Mutating a minibinder against an Hpt domain-containing protein from Polaromonas

Target sequence: MSRSRLELLQFMEAQRADYRRTLPEKMTQIEALWHDAQQAGEAPDKLGALERLAHSLHGTAGTYGFRDLSHAGHALELAVRALMDAGAAPTGAQQLQITQAINAVRLSLPSQSPLTLP

Starting binder: SLERIEEELDEIEEAIENGEVDDEVVRSLHQLLMTLSKLQKAAEAAGDEKKEDEVQRLISYGMRLGPKILQ

Folding the sequences together gives this model.
């Protein structure tokens, strides 16, 4: 493999690794935004931020080959958007749908250690 | 500009299709991906979602070309 090809490969792998390292913080942000969205007077701004984070997760995780995470991000994005479009407090079913989507994101996070068992 | 970056990615894709990949093409893709990474971080810091989406699309394009060059 030529030097230029090796440098390109190393850069692409480094970008994927860097993105992987941001995911615990993104997970914390998702959980905080959903918690805050359920507080009086905060829902529209927090739901908007949650939808944007889920949208970004869907696109970026897909780009770097984290397919299950990308799909979970998309499901979360759709669930939050549906609640925003309804313009009312979430029903119990909507709360469950969003909570399940957040759990799917959490379960789809790639390992931060290569030694973690499947 | 994002328009110029996309034009350069198109040129790289065409070089791949024609079997005309040399070290300059490889270095060009590498440089474009580095530039796109910086633009993504700047767009994120600015909260500019439209720019983020545009930059993300171009990163995805360049990342798709990488494996084709590295084969």
């Amino acid at each position: 493999m030529s030097r230029s090809r090796l440098e390109l490969l190393q850069f692409m792998e480094a970008q994927r690794a860097d993105y992987r390292r941001t995911l615990p913080e993104k997970m914390t942000q998702i959980e905080a935004l959903w918690h805050d969205a359920q507080q009086a007077g905060e829902a529209p701004d927090k739901l908007g931020a949650l939808e944007r984070l889920a949208h970004s997760l869907h696109g970026t995780a897909g780009t770097y080959g984290f397919r299950d995470l990308s799909h979970a991000g998309h499901a979360l994005e759709l669930a939050v958007r549906a609640l925003m479009d309804a313009g009312a407090a979430p029903t119990g079913a909507q709360q469950l749908q969003i909570t399940q989507a957040i759990n799917a994101v959490r379960l789809s996070l790639p390992s931060q250690s290569p030694l973690t068992l499947p | 500009s994002l328009e110029r970056i996309e034009e350069e990615l198109d040129e790289i894709e065409e070089a791949i299709e024609n079997g005309e990949v040399d070290d300059e093409v490889v270095r060009s893709l590498h440089q474009l991906l580095m530039t796109l990474s910086k633009l993504q971080k700047a767009a994120e810091a600015a909260g500019d979602e439209k720019k983020e989406d545009e930059v993300q699309r171009l990163i995805s394009y360049g990342m798709r070309l990488g494996p084709k060059i590295l084969q």

All complexes here are computed models, and every binding outcome is a prediction drawn from them rather than a measurement.

In the first round, the binder mutations V21I, D53E, Q56R and L70I are predicted to be neutral for binding. Glu53 gains a hydrogen bond to target His55, and Arg56 bonds to target Thr60 instead of Thr63. Ile70 leaves target Arg5 but stays against Leu8 and Leu9. The starting design remains the incumbent, the best so far.

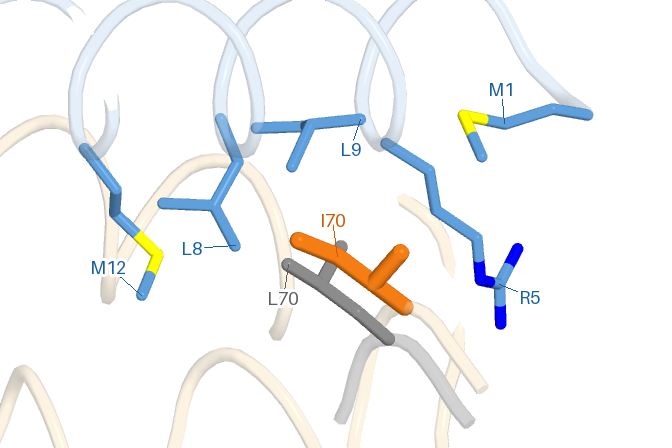
L70I near target Arg5, Leu8 and Leu9, with the old side chain gray, the new one orange and target residues blue. The close-ups each come from a single predicted structure, whose polar contacts are dashed; the text goes by what most predictions agree on, which may be fewer bonds.

Relative to the incumbent, combining H30K, L33Y, E49F and D53M is expected to reduce binding sharply. In the binder's second helix, His30 lies against target Glu7, Leu8 and Phe11, whereas Lys30 reaches only Phe11. Phe49 forfeits a salt bridge to target Arg52. These losses may outweigh a new hydrogen bond from binder Tyr33 to target Tyr64.

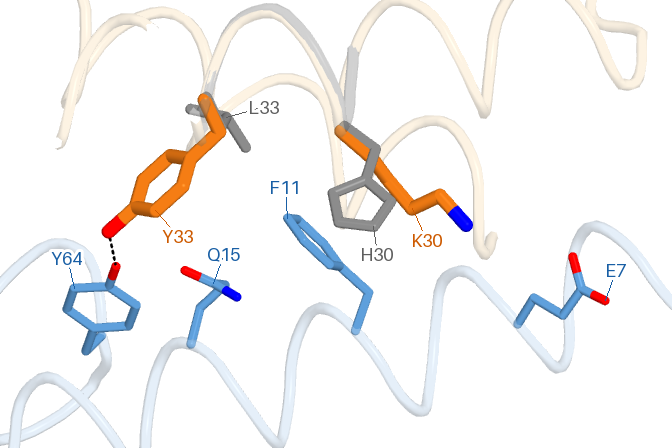
H30K and L33Y near target Glu7, Phe11, Gln15 and Tyr64, with the old binder laid onto the new pose.

The predicted effect of L29A with L70E is weaker binding. Both binder leucines rest on target Leu8. Ala29 hardly reaches it, and Glu70 keeps only target Leu9. Shrinking one side chain and charging the other probably leaves this hydrophobic patch poorly covered.

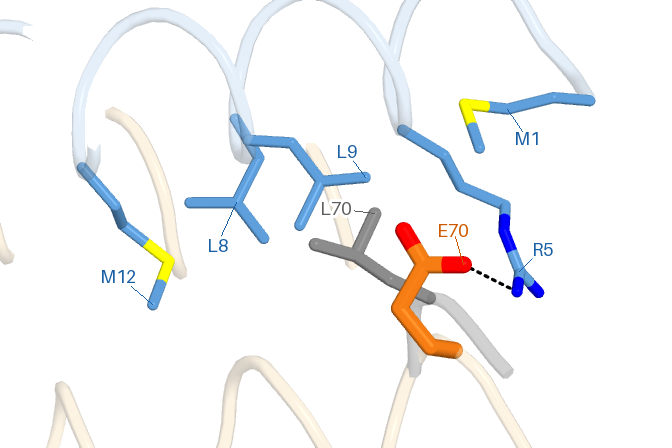
L70E near target Arg5, Leu8 and Leu9.

The D23R variant is expected to bind about as well as the incumbent. Binder Asp23 forms a hydrogen bond with target Ser4 and a salt bridge with Arg5, and arginine makes neither. Exposed polar pairs often contribute little because water competes for them, which may apply here.

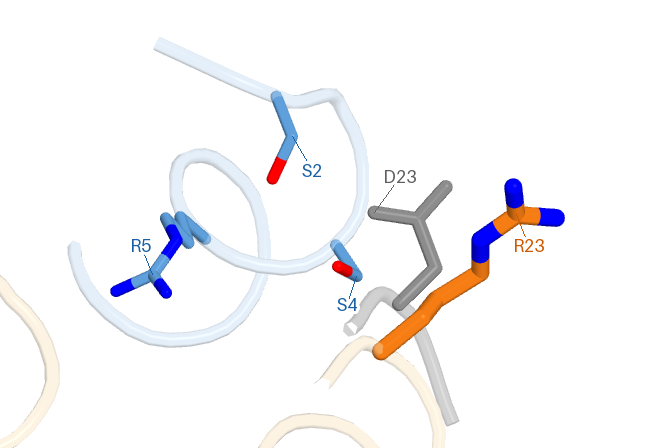
D23R near target Ser2, Ser4 and Arg5.

Should R27Y and H30D be made, recognition of the target is predicted to deteriorate greatly. Binder Asp30 loses target Phe11 and brings a negative charge close to target Glu7, a plausible source of repulsion. Tyr27 finds no steady partner, and binder Asp23 loses its bond to target Ser4.

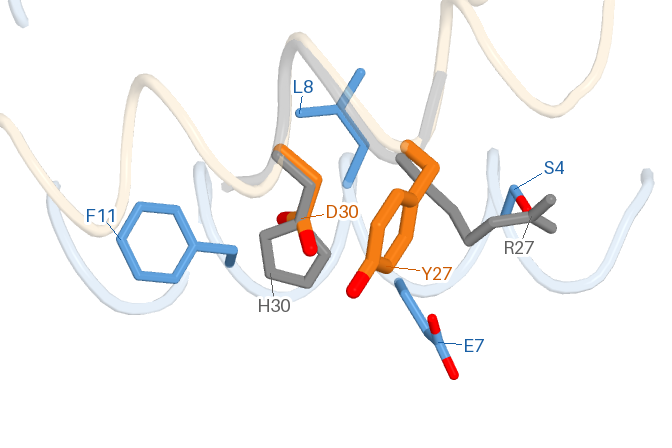
H30D and R27Y near target Ser4, Glu7, Leu8 and Phe11.

V21A with D53G is computed to be neutral for binding. Ala21, in a binder loop, gains a backbone hydrogen bond with target Arg5, while position 53 has no steady contact before or after. Neither original side chain seems to matter much in this design.

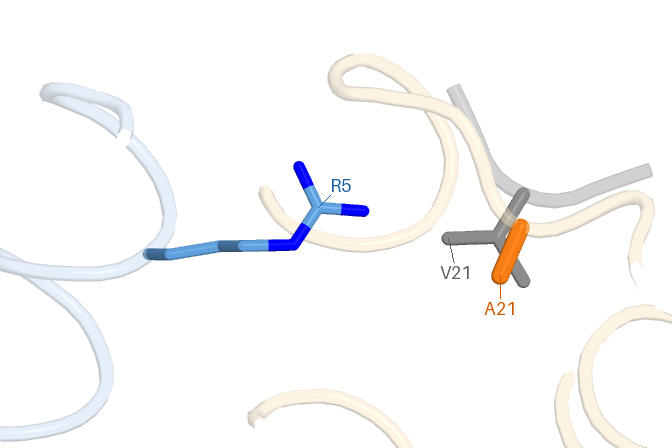
V21A near target Arg5.

In the model, the V21Y, D23E, V26I and M63L variant does essentially nothing to binding. Ile26 covers target Ser4, Arg5 and Leu8 just as valine does, and Leu63 retains target Met12 and Tyr64, though not Thr63. Both swaps preserve hydrophobic character, which may explain the tolerance. Glu23 trades the salt bridge to target Arg5 for a hydrogen bond to Ser2.

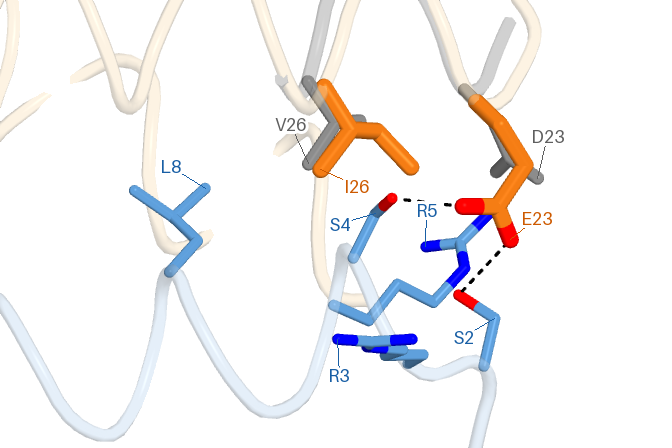
V26I and D23E near target Ser2, Ser4, Arg5 and Leu8.

The predicted effect of M34K with E49D is stronger binding, and this variant becomes the incumbent. Lys34 still lies against target Phe11, presumably through its hydrocarbon stem. The shorter Asp49 touches target Arg52 without the salt bridge, and binder Asp53 now meets target His55. These contacts do not clearly explain the gain.

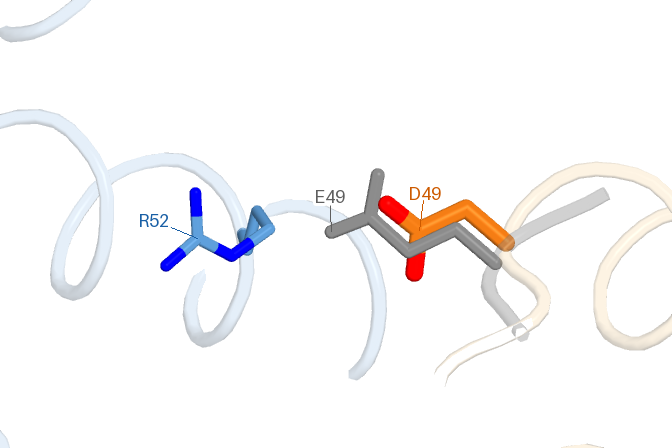
E49D near target Arg52.

The V26E variant is expected to bind far less avidly than the incumbent. Binder Glu26 gains hydrogen bonds to target Ser4 and the Arg5 backbone, plus a salt bridge to Arg5, but loses Leu8. Since valine and isoleucine both reach that leucine, nonpolar cover seems to count for more here than added polar bonds.

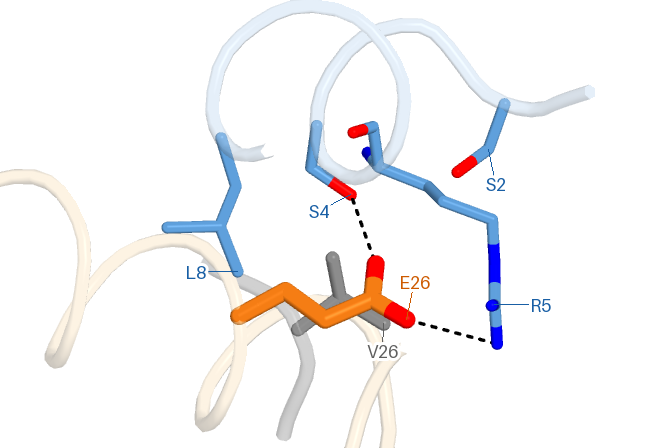
V26E near target Ser4, Arg5 and Leu8.

Should S37R, Q56T, S60E and P67M be made, predicted recognition falls steeply. Arg37 gains a salt bridge to target Asp18, and Met67 settles against target Met12. However, Thr56 loses glutamine's hydrogen bonds to target Thr60 and Thr63, and Glu60 only grazes Thr63. Loosening the third helix's hold on these threonines may be the greater cost.

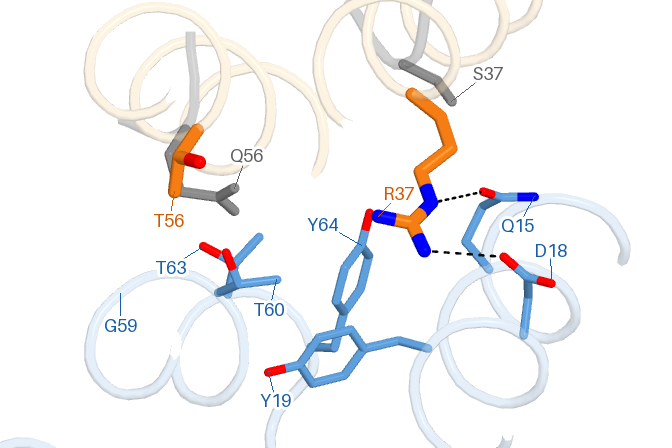
Q56T and S37R near target Gln15, Asp18, Thr60 and Thr63.

H30Y with L33I is predicted to be highly unfavorable for binding. Both new residues touch target Phe11, but Tyr30 gives up Glu7 and Leu8, and binder Gln56 loses its bond to target Thr63. Every His30 replacement so far accompanies a large predicted loss, suggesting that histidine fits especially well, although none is tested alone.

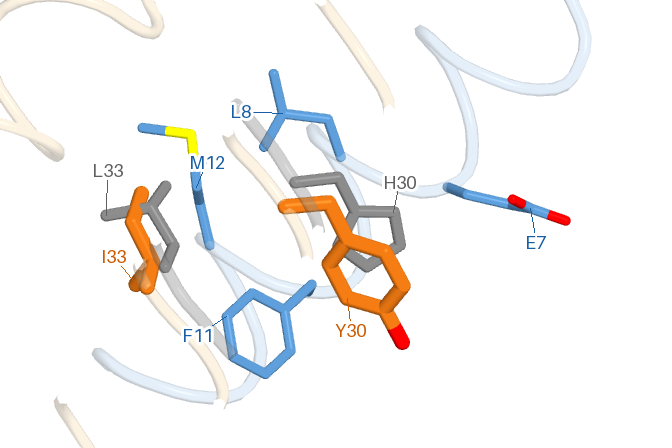
H30Y and L33I near target Glu7, Leu8 and Phe11.

What I59L is expected to do to binding is improve it, so it is carried forward. Either side chain only brushes target Thr63 and Tyr64. The gains lie elsewhere: binder Leu33 reaches target Met12, Glu44 pairs with target Lys26, and Gln56 bonds to the backbone of target Gly59. Leucine suits helices better than isoleucine and may help seat the third helix.

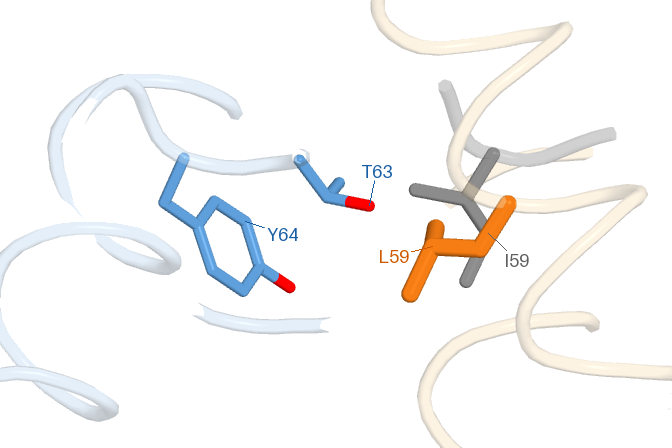
I59L near target Thr63 and Tyr64.

The computed effect of V21A, L29M, K34Q and D53R is much weaker binding. Met29 and Gln34 keep their contacts with target Leu8 and Phe11. Arg53 loses aspartate's hydrogen bond to target His55, and binder Asp49 leaves target Arg52. A positive charge may be unwelcome near that arginine, but the round cannot isolate a cause.

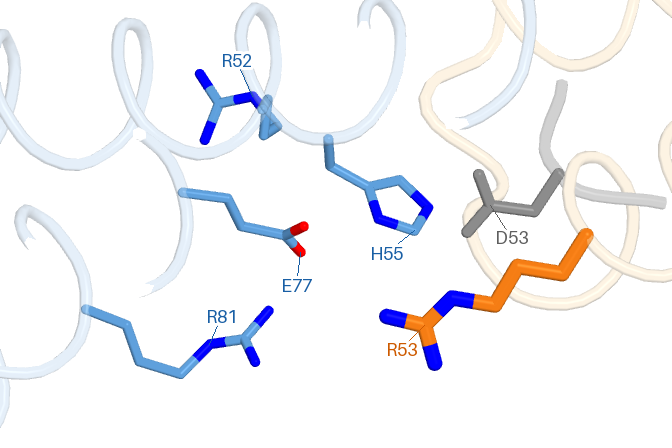
D53R near target Arg52, His55, Glu77 and Arg81.

The I69Y variant is predicted to bind much less avidly than the incumbent. Near the binder's C-terminus, Ile69 makes a backbone hydrogen bond with target Arg5, which Tyr69 scarcely contacts. The side chain may therefore help position the backbone for that bond.

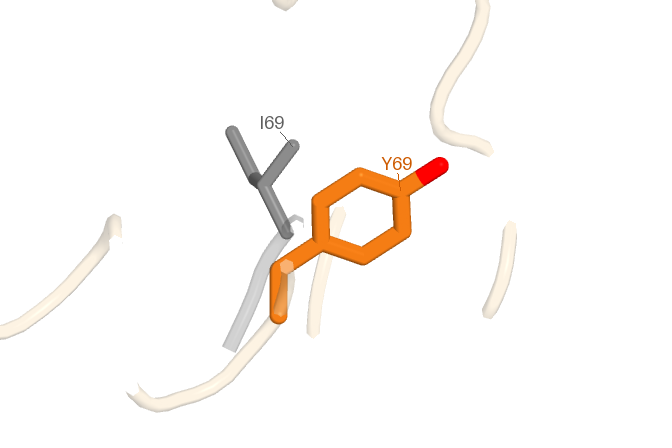
I69Y with the old binder laid onto the new pose and no target residue close enough to draw.

Should S60H and M63I be made, recognition is expected to deteriorate. Locally little looks amiss: binder His60 adds a hydrogen bond to target Thr60, and Ile63 keeps methionine's partners. Yet the second helix loses its links to target Met12, Gln15 and Lys26, so the new shapes may shift how the binder sits.

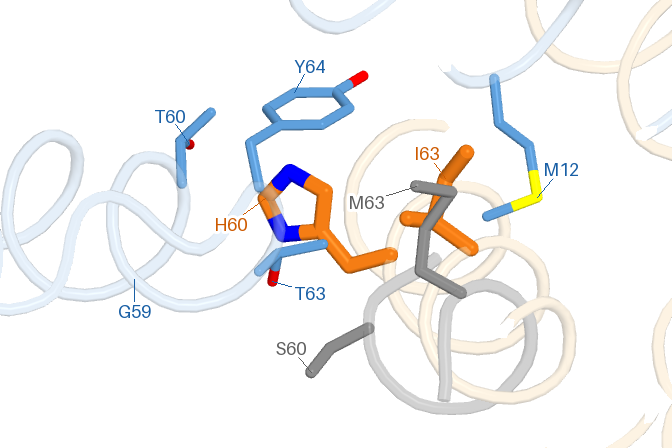
M63I and S60H near target Met12, Thr60, Thr63 and Tyr64.

Together, L33G, S37V, Q56N and M63F are predicted to be favorable for binding, giving a new incumbent. Gly33 gives up most of leucine's contact with target Phe11 and Met12, while Phe63 lies against target Met12, Thr63 and Tyr64. Val37 rests on target Gln15 instead of hydrogen bonding to it, and Asn56 bonds to target Thr60 and Thr63. Removing bulk at 33 may let the helices settle differently, though no single mutation can be credited.

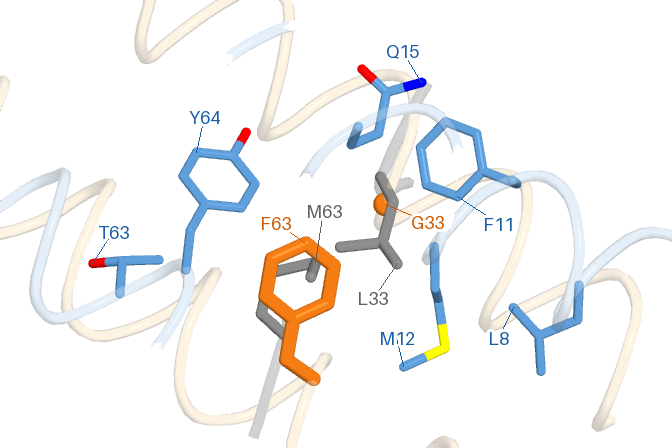
M63F and L33G near target Phe11, Met12, Thr63 and Tyr64.

The E6R, E8A, F63M and P67E variant leaves modelled binding essentially unchanged. Binder positions 6 and 8, in the first helix, have no steady target contact. Met63 keeps target Met12 and Tyr64, and Glu67 gains a salt bridge to target Arg16. Phenylalanine thus appears dispensable at 63, unless that bridge compensates for its loss.

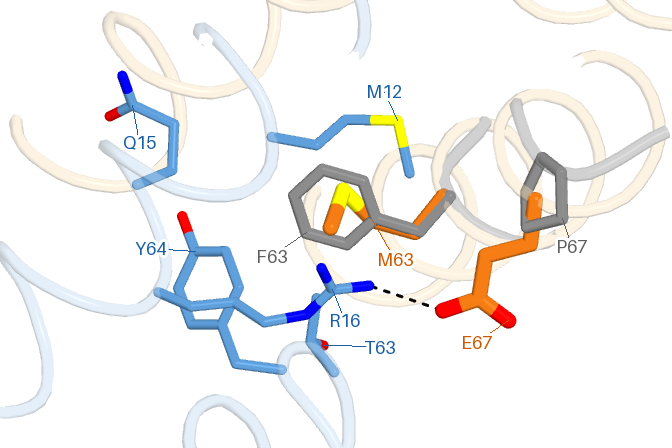
F63M and P67E near target Met12, Arg16, Thr63 and Tyr64.

The expected effect of Q40R, G47Y, P67V and I69A is far weaker binding. Arg40 swaps a hydrogen bond with target Thr60 for one with Tyr64, and Tyr47, in a loop, meets target Arg52. Ala69 loses both the packing and the backbone bond with target Arg5, echoing I69Y, though the other mutations may contribute.

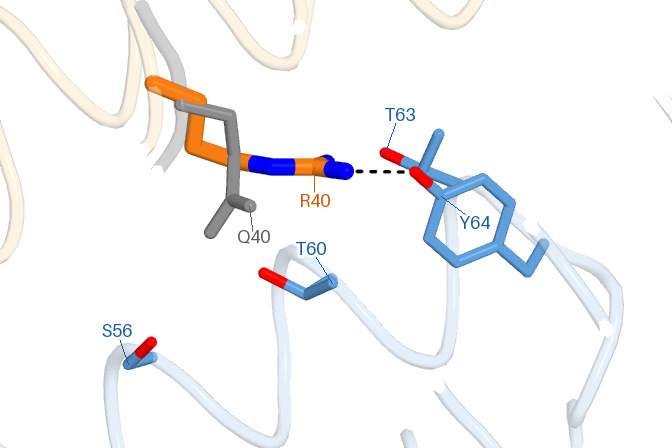
Q40R near target Ser56, Thr60, Thr63 and Tyr64.

The best design overall carries L33G, M34K, S37V, E49D, Q56N, I59L and M63F. It is predicted to bind much better than the starting design, and its interface is modelled with confidence.

Final binder: SLERIEEELDEIEEAIENGEVDDEVVRSLHQLGKTLVKLQKAAEAAGDDKKEDEVNRLLSYGFRLGPKILQ

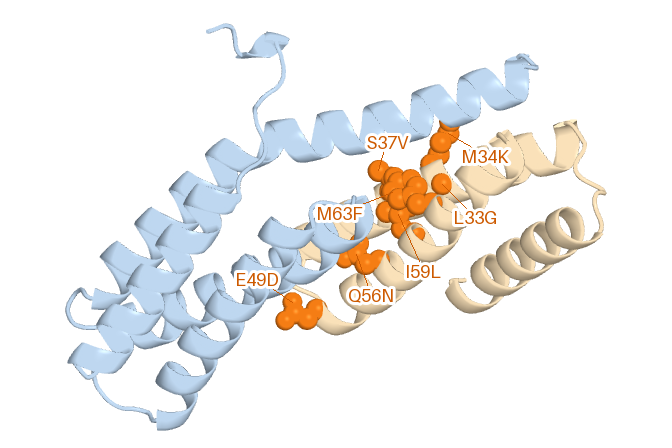
The whole final complex, with the target pale blue, the binder pale orange and side chains that differ from the start as orange spheres.

The predictions favor a binder that covers the target's hydrophobic patch at Leu8, Leu9, Phe11 and Met12. On the binder, that means valine or isoleucine at 26, leucine at 29, histidine at 30, and leucine or isoleucine at 70. Ile69 holds target Arg5, while phenylalanine or methionine at 63 spans target Met12 and Tyr64. Leucine is preferred to isoleucine at 59, and Gly33, Lys34, Val37 and Asp49 are supported only in combinations.

The neighboring polar surface appears to want modest hydrogen-bonding side chains: binder Gln40, Glu52, Asn56 and Ser60 for target Ser56, Thr60 and Thr63, and binder Asp53 for target His55. Binder Glu44 pairs with target Lys26, while binder positions 21 and 23 look permissive. The predictions argue against an acid at binder position 26, replacing His30 or Ile69, and trading hydrophobic cover for an extra salt bridge.